A glycine, with no side chain to cover its patch of helix, sat among the larger residues of the binding site on the target, a DUF465 domain-containing protein from Pseudomonadota.

Target sequence: MTEEQQTDLGIKIEELKSEHRALDKELQDIVAGTGTADQLTIKRLKKRKLLLKDTFTNLESKLIPNLLA

The starting design, a helical minibinder of 78 residues: SERRARRIERIIRYFRRFPGMAELVLRVVDQFSEDELEVVITALREVRRNTKSPDDRRAFRRAIRAMERRLAELRAAQ

The predicted pose of the binder on its target:
């Protein structure tokens, strides 16, 4: 993996983590009563959040060996 | 060694570029020597000082504390 590829991967991971944090806050606002959404929307947000987590976790697993090498 | 020192410098440079990824250090903390831990801890404290998000600052603190615990373990084993 080249240094350019590692940088591109870092950018992608940061983007996914940022979106994951935004969804997490949206869901926390709903739980705290400062936000509202129907149950179908909540389910879609939770599913998207899990997908983002799986995606960036997989990318991190590819990154770690290259940084340590 | 020079090879290990260059690896640590590369890792620090990467976390300075991508500060939101500093928590990845937790997955590899056991691979650092005592001297390497001191260098990385110092660098992460600096990155945390410049980090504004409270959640990110707390995540950095957790990573730093884990590395400090590992450093203490290595010193006690000597």
């Amino acid at each position: 993996m080249t240094e350019e590829q590692q940088t591109d991967l870092g950018i992608k991971i940061e983007e996914l983590k940022s979106e994951h944090r935004a969804l997490d806050k949206e869901l926390q606002d709903i739980v705290a009563g400062t936000g509202t959404a129907d149950q179908l929307t909540i389910k879609r947000l939770k599913k998207r959040k899990l997908l983002l987590k799986d995606t960036f976790t997989n990318l991190e697993s590819k990154l770690i060996p290259n940084l340590l090498a | 060694s020079e090879r290990r020192a260059r690896r640590i410098e590369r890792i620090i440079r990467y976390f300075r570029r991508f500060p939101g990824m500093a928590e990845l250090v937790l997955r590899v903390v056991d691979q650092f020597s005592e001297d390497e831990l001191e260098v990385v801890i110092t660098a992460l404290r600096e990155v945390r000082r410049n980090t504004k998000s409270p959640d990110d600052r707390r995540a950095f603190r957790r990573a730093i504390r884990a590395m400090e615990r590992r450093l203490a373990e290595l010193r006690a084993a000597q």

All structures and binding changes described here were computed predictions, not laboratory observations. Each variant was made from the parent, meaning the best design up to that point. Target residues are identified as such, and all others belong to the binder.

## Variant 1: position 18

Histidine went in place of Phe18, a loop residue that lay against the target's Thr7, Gly10, Ile11 and Glu14. Next to the parent, this variant was predicted to bind worse. It had no reliable bound arrangement and was dropped. The smaller, more polar ring probably covered the exposed surface around target Gly10 less well.

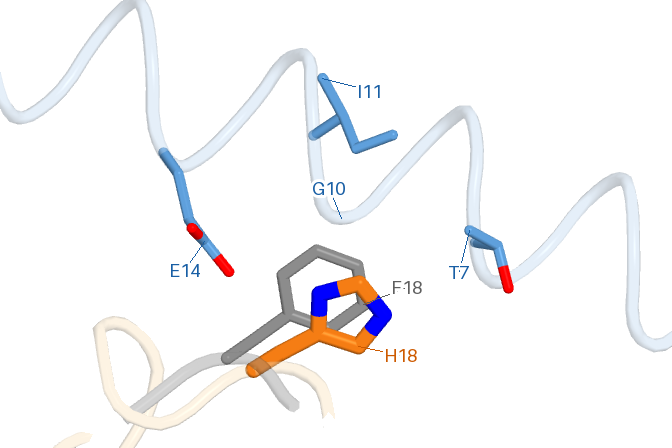
Histidine (orange, new) in place of Phe18 (gray, old), with target Thr7, Gly10, Ile11 and Glu14 in blue. The close-ups each come from a single predicted structure, whose polar contacts are dashed; the text counts only contacts that most of the models share.

## Variant 2: positions 14 and 20

This variant had phenylalanine in place of Tyr14 and serine in place of Gly20. On helix 1, Tyr14 had touched target Gln6, Leu63 and Leu67 and hydrogen-bonded to the target backbone at Gln6 and Gly10. On helix 2, Gly20 had grazed target Lys17. The predicted call: far better, making this the parent.

Phe14 kept both leucine contacts, Ser20 brushed target Glu14 and Lys17, and Arg17 gained a salt bridge to target Glu14. A fully nonpolar ring may have suited the leucines, but neither change was tested alone.

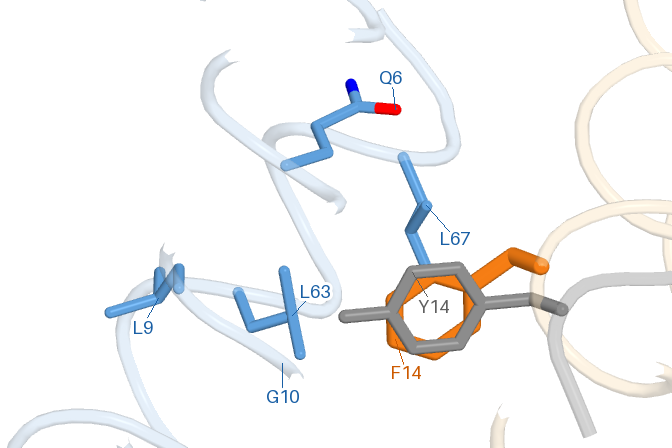
Phenylalanine in place of Tyr14, with target Gln6, Gly10, Leu63 and Leu67.

## Variant 3: position 14

Lysine went in place of Phe14, which rested on target Leu63 and Leu67. With this change, the complex was expected to form far less readily. No dependable placement emerged, plausibly because burying a charge against leucines is costly. Phe14 stayed.

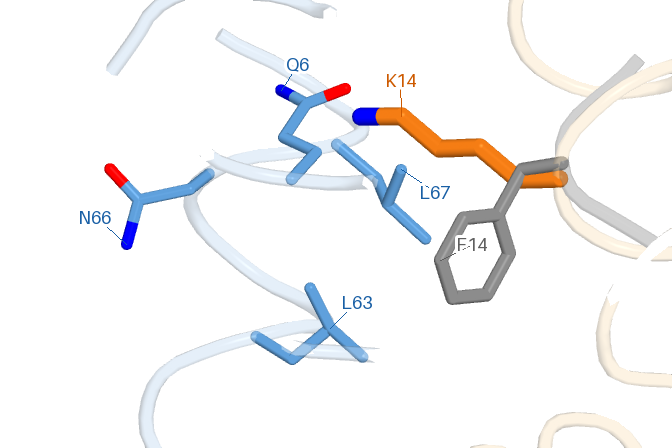
Lysine in place of Phe14, overlaid on the parent's pose, with target Gln6, Leu63, Asn66 and Leu67.

## Variant 4: positions 17 and 24

Tyrosine in place of Arg17 accompanied phenylalanine in place of Leu24. Arg17 had paired with target Glu14, while Leu24, on helix 2, had touched target Glu60 and Ile64. Predicted binding after both changes: greatly reduced, so the parent stood.

Tyr17 found no lasting partner. Phe24 additionally reached target Ser61, but Val28 lost target Ile64. The missing salt bridge, crowding by the new ring at position 24, or both could have been responsible.

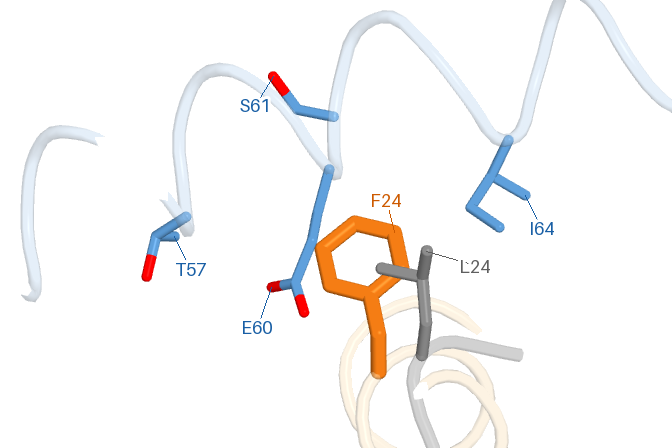
Phenylalanine in place of Leu24, with target Thr57, Glu60, Ser61 and Ile64.

## Variant 5: position 27

Lysine went in place of Arg27, which formed a salt bridge from helix 2 to target Glu60. The change was predicted to leave the binder about as able to bind, and it was not kept. Lys27 only skimmed the glutamate, suggesting that this bridge contributed little.

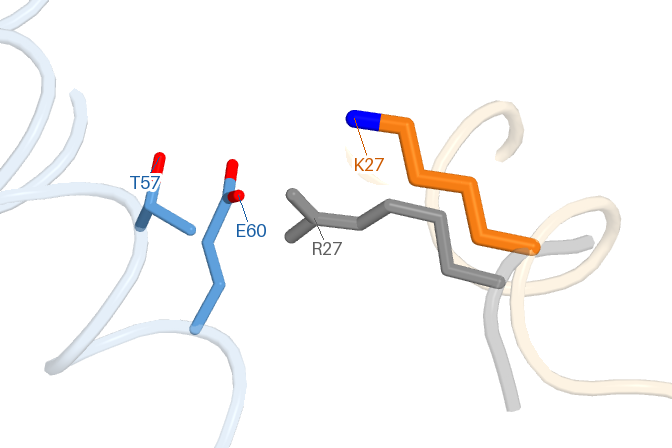
Lysine in place of Arg27, with target Thr57 and Glu60.

## Variant 6: positions 14 and 18

This variant had tryptophan in place of Phe14 and tyrosine in place of Phe18. The old rings had covered target Leu63 and Leu67 and the patch around target Gly10, respectively. Compared with the parent, modelled binding was far worse. The variant lacked a convincing bound structure and was dropped. Larger rings bearing polar groups may have fitted poorly, though their effects could not be separated.

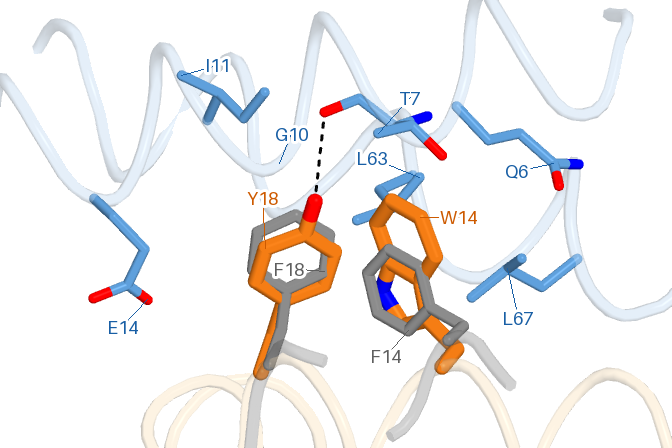
Tryptophan in place of Phe14 and tyrosine in place of Phe18, with target Thr7, Gly10, Ile11, Leu63 and Leu67.

## Variant 7: position 21

Leucine went in place of Met21, a helix 2 residue touching target Gly10 and Ile13. The computed call: no real difference, so Met21 stayed. Leu21 met target Ile13, Glu14 and Lys17, apparently supplying comparable nonpolar bulk.

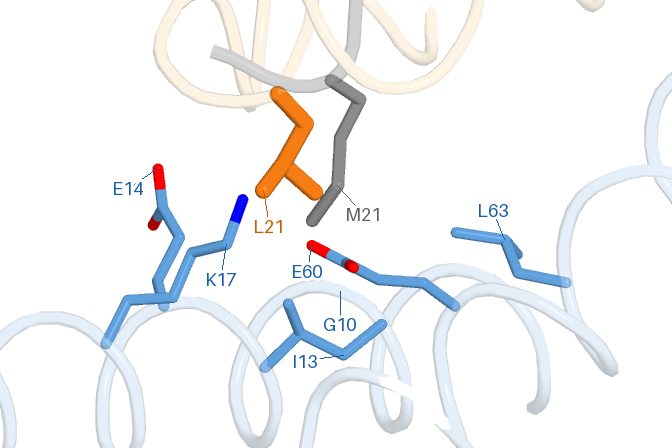
Leucine in place of Met21, with target Gly10, Ile13, Glu14 and Lys17.

## Variant 8: position 14

Alanine went in place of Phe14, the ring against target Leu63 and Leu67. The resulting complex was predicted to form far less readily, and the parent remained. The binder could not be placed reliably, probably because a methyl group was too small to cover the leucines.

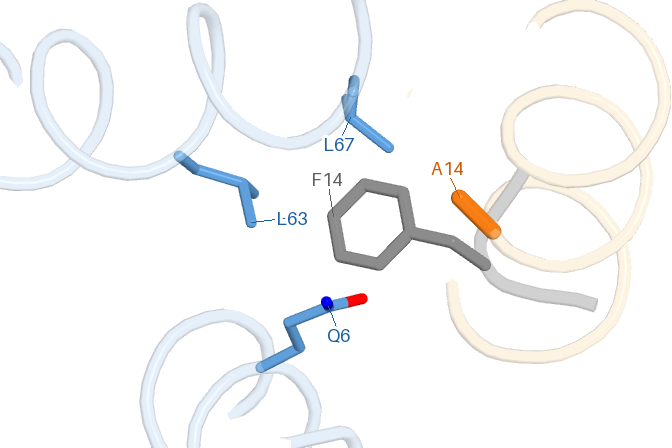
Alanine in place of Phe14, with target Gln6, Leu63 and Leu67.

## Variant 9: position 21

Serine went in place of Met21, which lay against target Gly10 and Ile13. Binding after this change: reduced, by prediction, so Met21 stayed. Ser21 made only glancing contacts, and Arg17 lost its bridge to target Glu14. Since leucine had been tolerated, the position seemed to need a sizeable hydrophobic side chain.

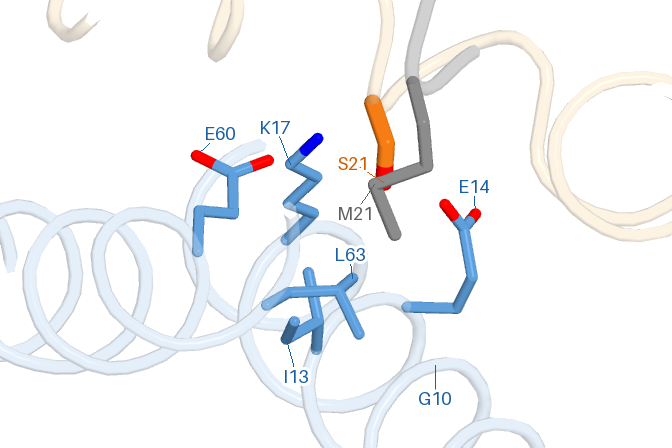
Serine in place of Met21, with target Gly10, Ile13, Glu14, Lys17 and Glu60.

## Variant 10: position 14

Methionine went in place of Phe14, the partner of target Leu63 and Leu67. This was expected to leave the binder far less able to bind, and it was discarded. Met14 reached both leucines and target Gln6, although Arg17 and Val28 lost contacts. Hydrophobicity alone seemed insufficient, with a flexible chain standing in poorly for a flat, rigid ring.

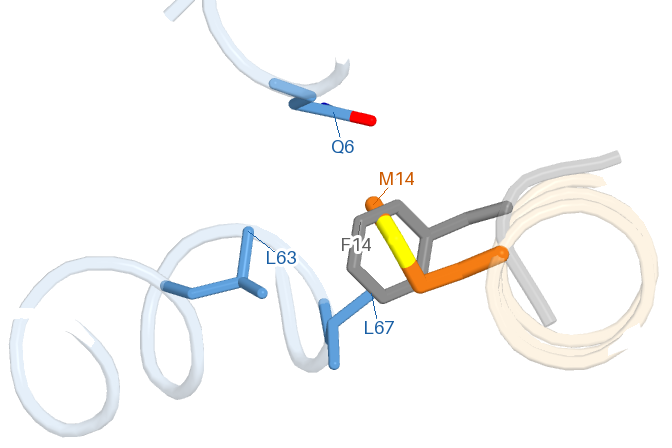
Methionine in place of Phe14, with target Gln6, Leu63 and Leu67.

## Variant 11: position 24

Alanine went in place of Leu24, which touched target Glu60 and Ile64. Next to the parent, this variant was predicted to bind far better, and it became the new parent.

Ala24 kept only the glutamate contact. Ser20 gained hydrogen bonds to target Glu14 and Lys17, while Arg17 lost its salt bridge. The smaller side chain may have let helix 2 settle into a better position for hydrogen bonding.

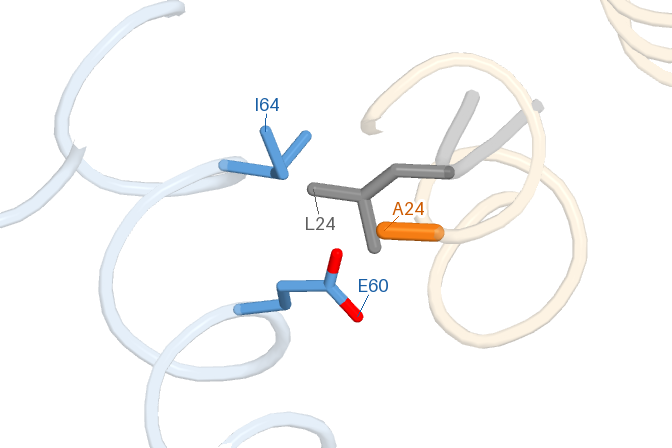
Alanine in place of Leu24, with target Glu60 and Ile64.

## Variant 12: position 28

Isoleucine went in place of Val28, which met target Ser61, Ile64 and Pro65 from helix 2. The predicted call: about the same, so Val28 stayed. Ile28 touched the same residues, and its extra carbon apparently added little.

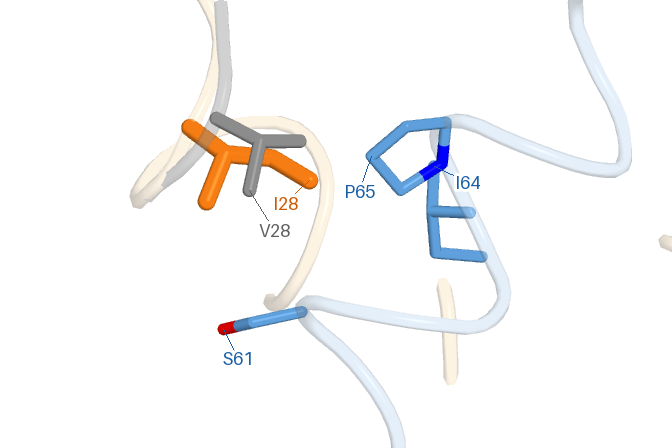
Isoleucine in place of Val28, with target Ser61, Ile64 and Pro65.

## Variant 13: position 40

Glycine went in place of Val40, a helix 3 residue resting on target Leu68. With this change, the complex was expected to form more readily, and the variant became the parent.

Gly40 hardly reached that leucine, but Ile11 gained contact with target Leu67 and Glu36 with target Ala69. Arg10 lost a hydrogen bond to the target backbone. Glycine usually destabilizes helices, but here it may have made room for the target's C-terminal end.

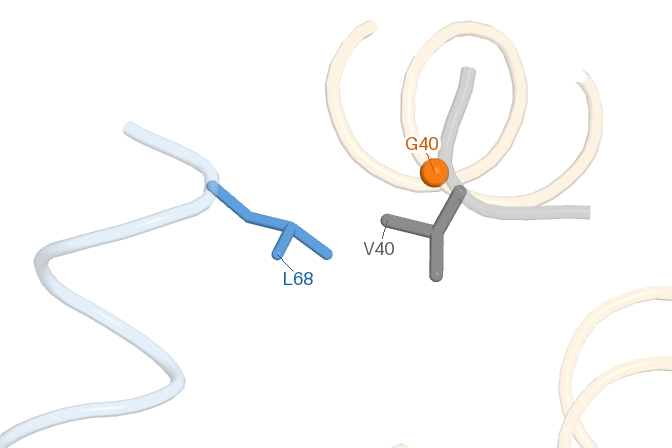
Glycine in place of Val40, with target Leu68.

## Variant 14: position 10

Asparagine went in place of Arg10, which formed a salt bridge from helix 1 to target Glu3. Modelled binding afterwards: essentially unchanged, and the parent stood. Asn10 still touched the glutamate and hydrogen-bonded to target Gln6, perhaps offsetting the lost charge pair.

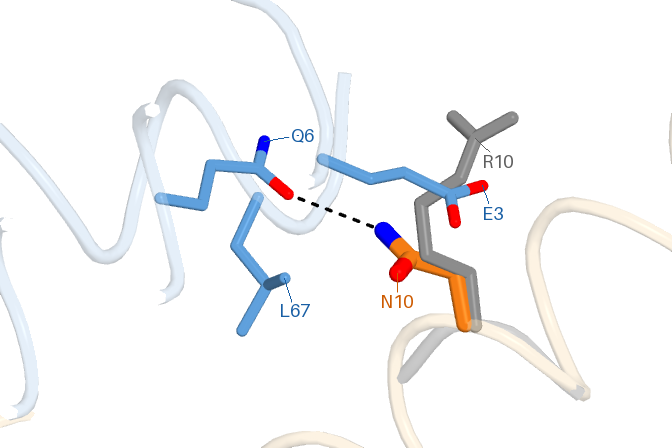
Asparagine in place of Arg10, with target Glu3, Gln6 and Leu67.

## Variant 15: positions 21 and 36

Isoleucine in place of Met21 came with glutamine in place of Glu36. Met21 had touched target Gly10, Ile13 and Glu60, and Glu36, on helix 3, target Leu68 and Ala69. The pair was predicted to leave the binder about as able to bind, and neither was kept.

Ile21 met target Ile13 and Ile64, and Gln36 retained target Leu68. This was consistent with position 21 accepting hydrophobic side chains of several shapes.

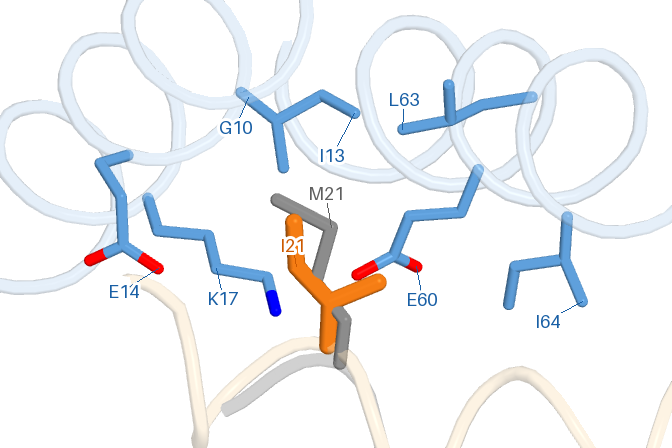
Isoleucine in place of Met21, with target Gly10, Ile13, Glu60 and Ile64.

## Variant 16: positions 13 and 24

This variant had glutamate in place of Arg13, a helix 1 salt-bridge partner of target Glu3, and glycine in place of Ala24, which touched target Glu60. It was predicted to bind about as well as the parent, which remained. Glu13 made no stable contact, and Gly24 grazed target Glu60 and Ile64. The bridge from Arg13 appeared dispensable.

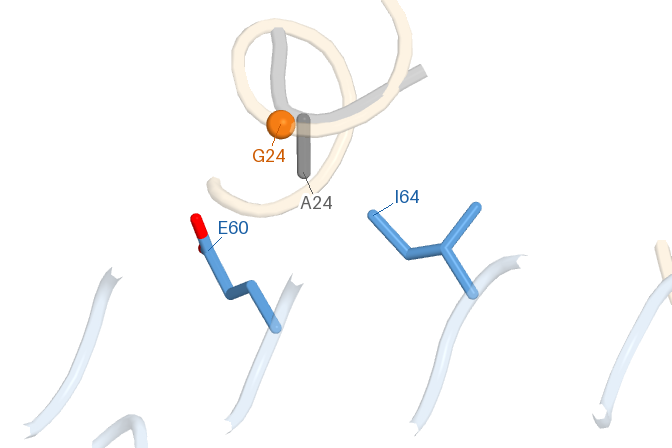
Glycine in place of Ala24, with target Glu60 and Ile64.

## Variant 17: positions 31 and 32

Tryptophan went in place of Gln31, which brushed target Pro65 from helix 2, and methionine in place of Phe32, a loop residue on target Leu68. The computed call: little difference, and neither was carried forward. Met32 preserved the leucine contact while Trp31 found no steady partner, suggesting a tolerant edge of the interface.

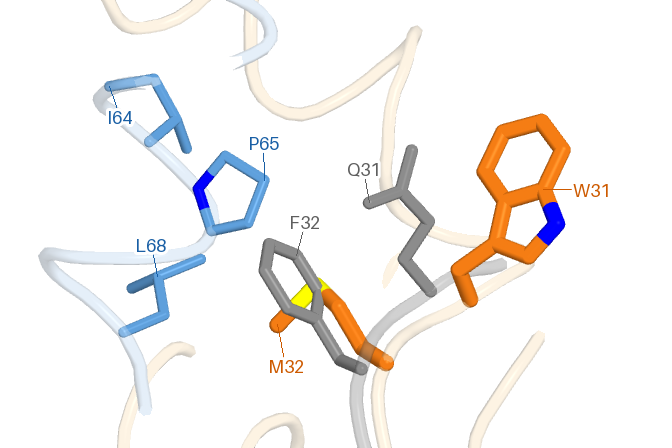
Tryptophan in place of Gln31 and methionine in place of Phe32, with target Ile64, Pro65 and Leu68.

## Variant 18: positions 7 and 20

Tryptophan in place of Arg7 came with asparagine in place of Ser20. Arg7, on helix 1, had hydrogen-bonded to the backbone of target Leu68, and Ser20 to target Glu14 and Lys17. With both changes, the complex was predicted to form far less readily, so the parent stood.

Neither new residue held a contact, and the binder shifted on the target. Losing hydrogen bonds at both ends of the site was a likely cause, but neither change could be singled out.

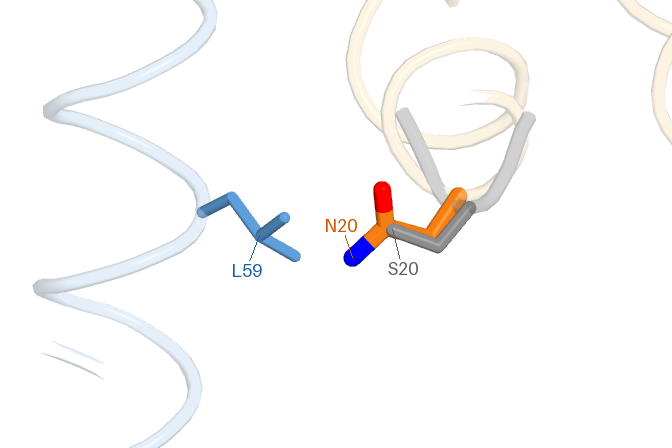
Asparagine in place of Ser20, with the parent overlaid on the new pose and target Leu59 shown.

## Variant 19: position 24

Glycine went in place of Ala24, the neighbour of target Glu60, this time alone. Predicted binding after the change: about the same, so Ala24 stayed. Gly24 made only light contact, and Val25 took over from Phe15 against target Ile64. Smallness seemed to matter more here than alanine's methyl group.

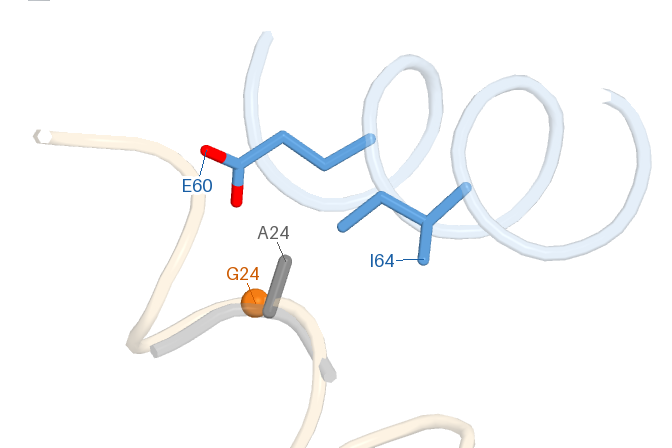
Glycine in place of Ala24 as a single change, with target Glu60 and Ile64.

## What the predictions favored

The best design was variant 13, which carried Phe14, Ser20, Ala24 and Gly40. It was predicted to bind far better than the start, with a confidently modelled interface.

Final sequence: SERRARRIERIIRFFRRFPSMAEAVLRVVDQFSEDELEVGITALREVRRNTKSPDDRRAFRRAIRAMERRLAELRAAQ

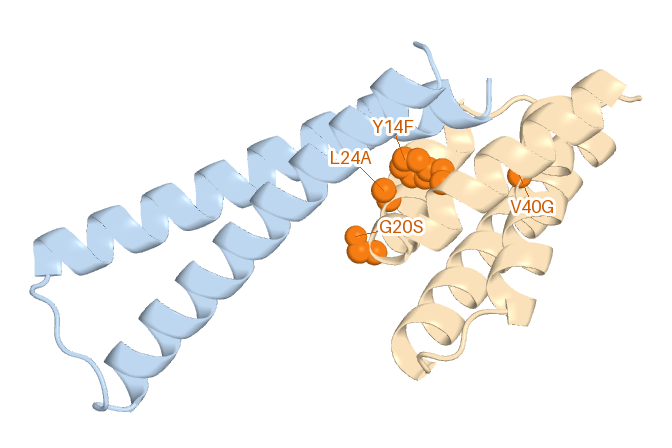
The final complex, with the target pale blue, the binder pale orange and side chains that differ from the start as orange spheres.

The predictions favored a hydrophobic centre, with Phe14 on target Leu63 and Leu67 and Phe18 over target Gly10. Beside them, position 21 needed nonpolar bulk against target Ile13, which methionine, leucine or, in a paired change, isoleucine supplied. Small residues were preferred at position 24 (alanine or glycine) and position 40 (glycine), probably to let the helices fit against the target. Ser20 and Arg7 provided hydrogen bonds at opposite ends of the site, whereas the salt bridges from positions 10, 13 and 27 each appeared replaceable.

The predictions argued against lysine, alanine or methionine at position 14, histidine at 18, serine at 21 and leucine-sized bulk at 24. They also disfavored enlarging both central rings together, placing aromatics at both 17 and 24, and combining tryptophan at 7 with asparagine at 20.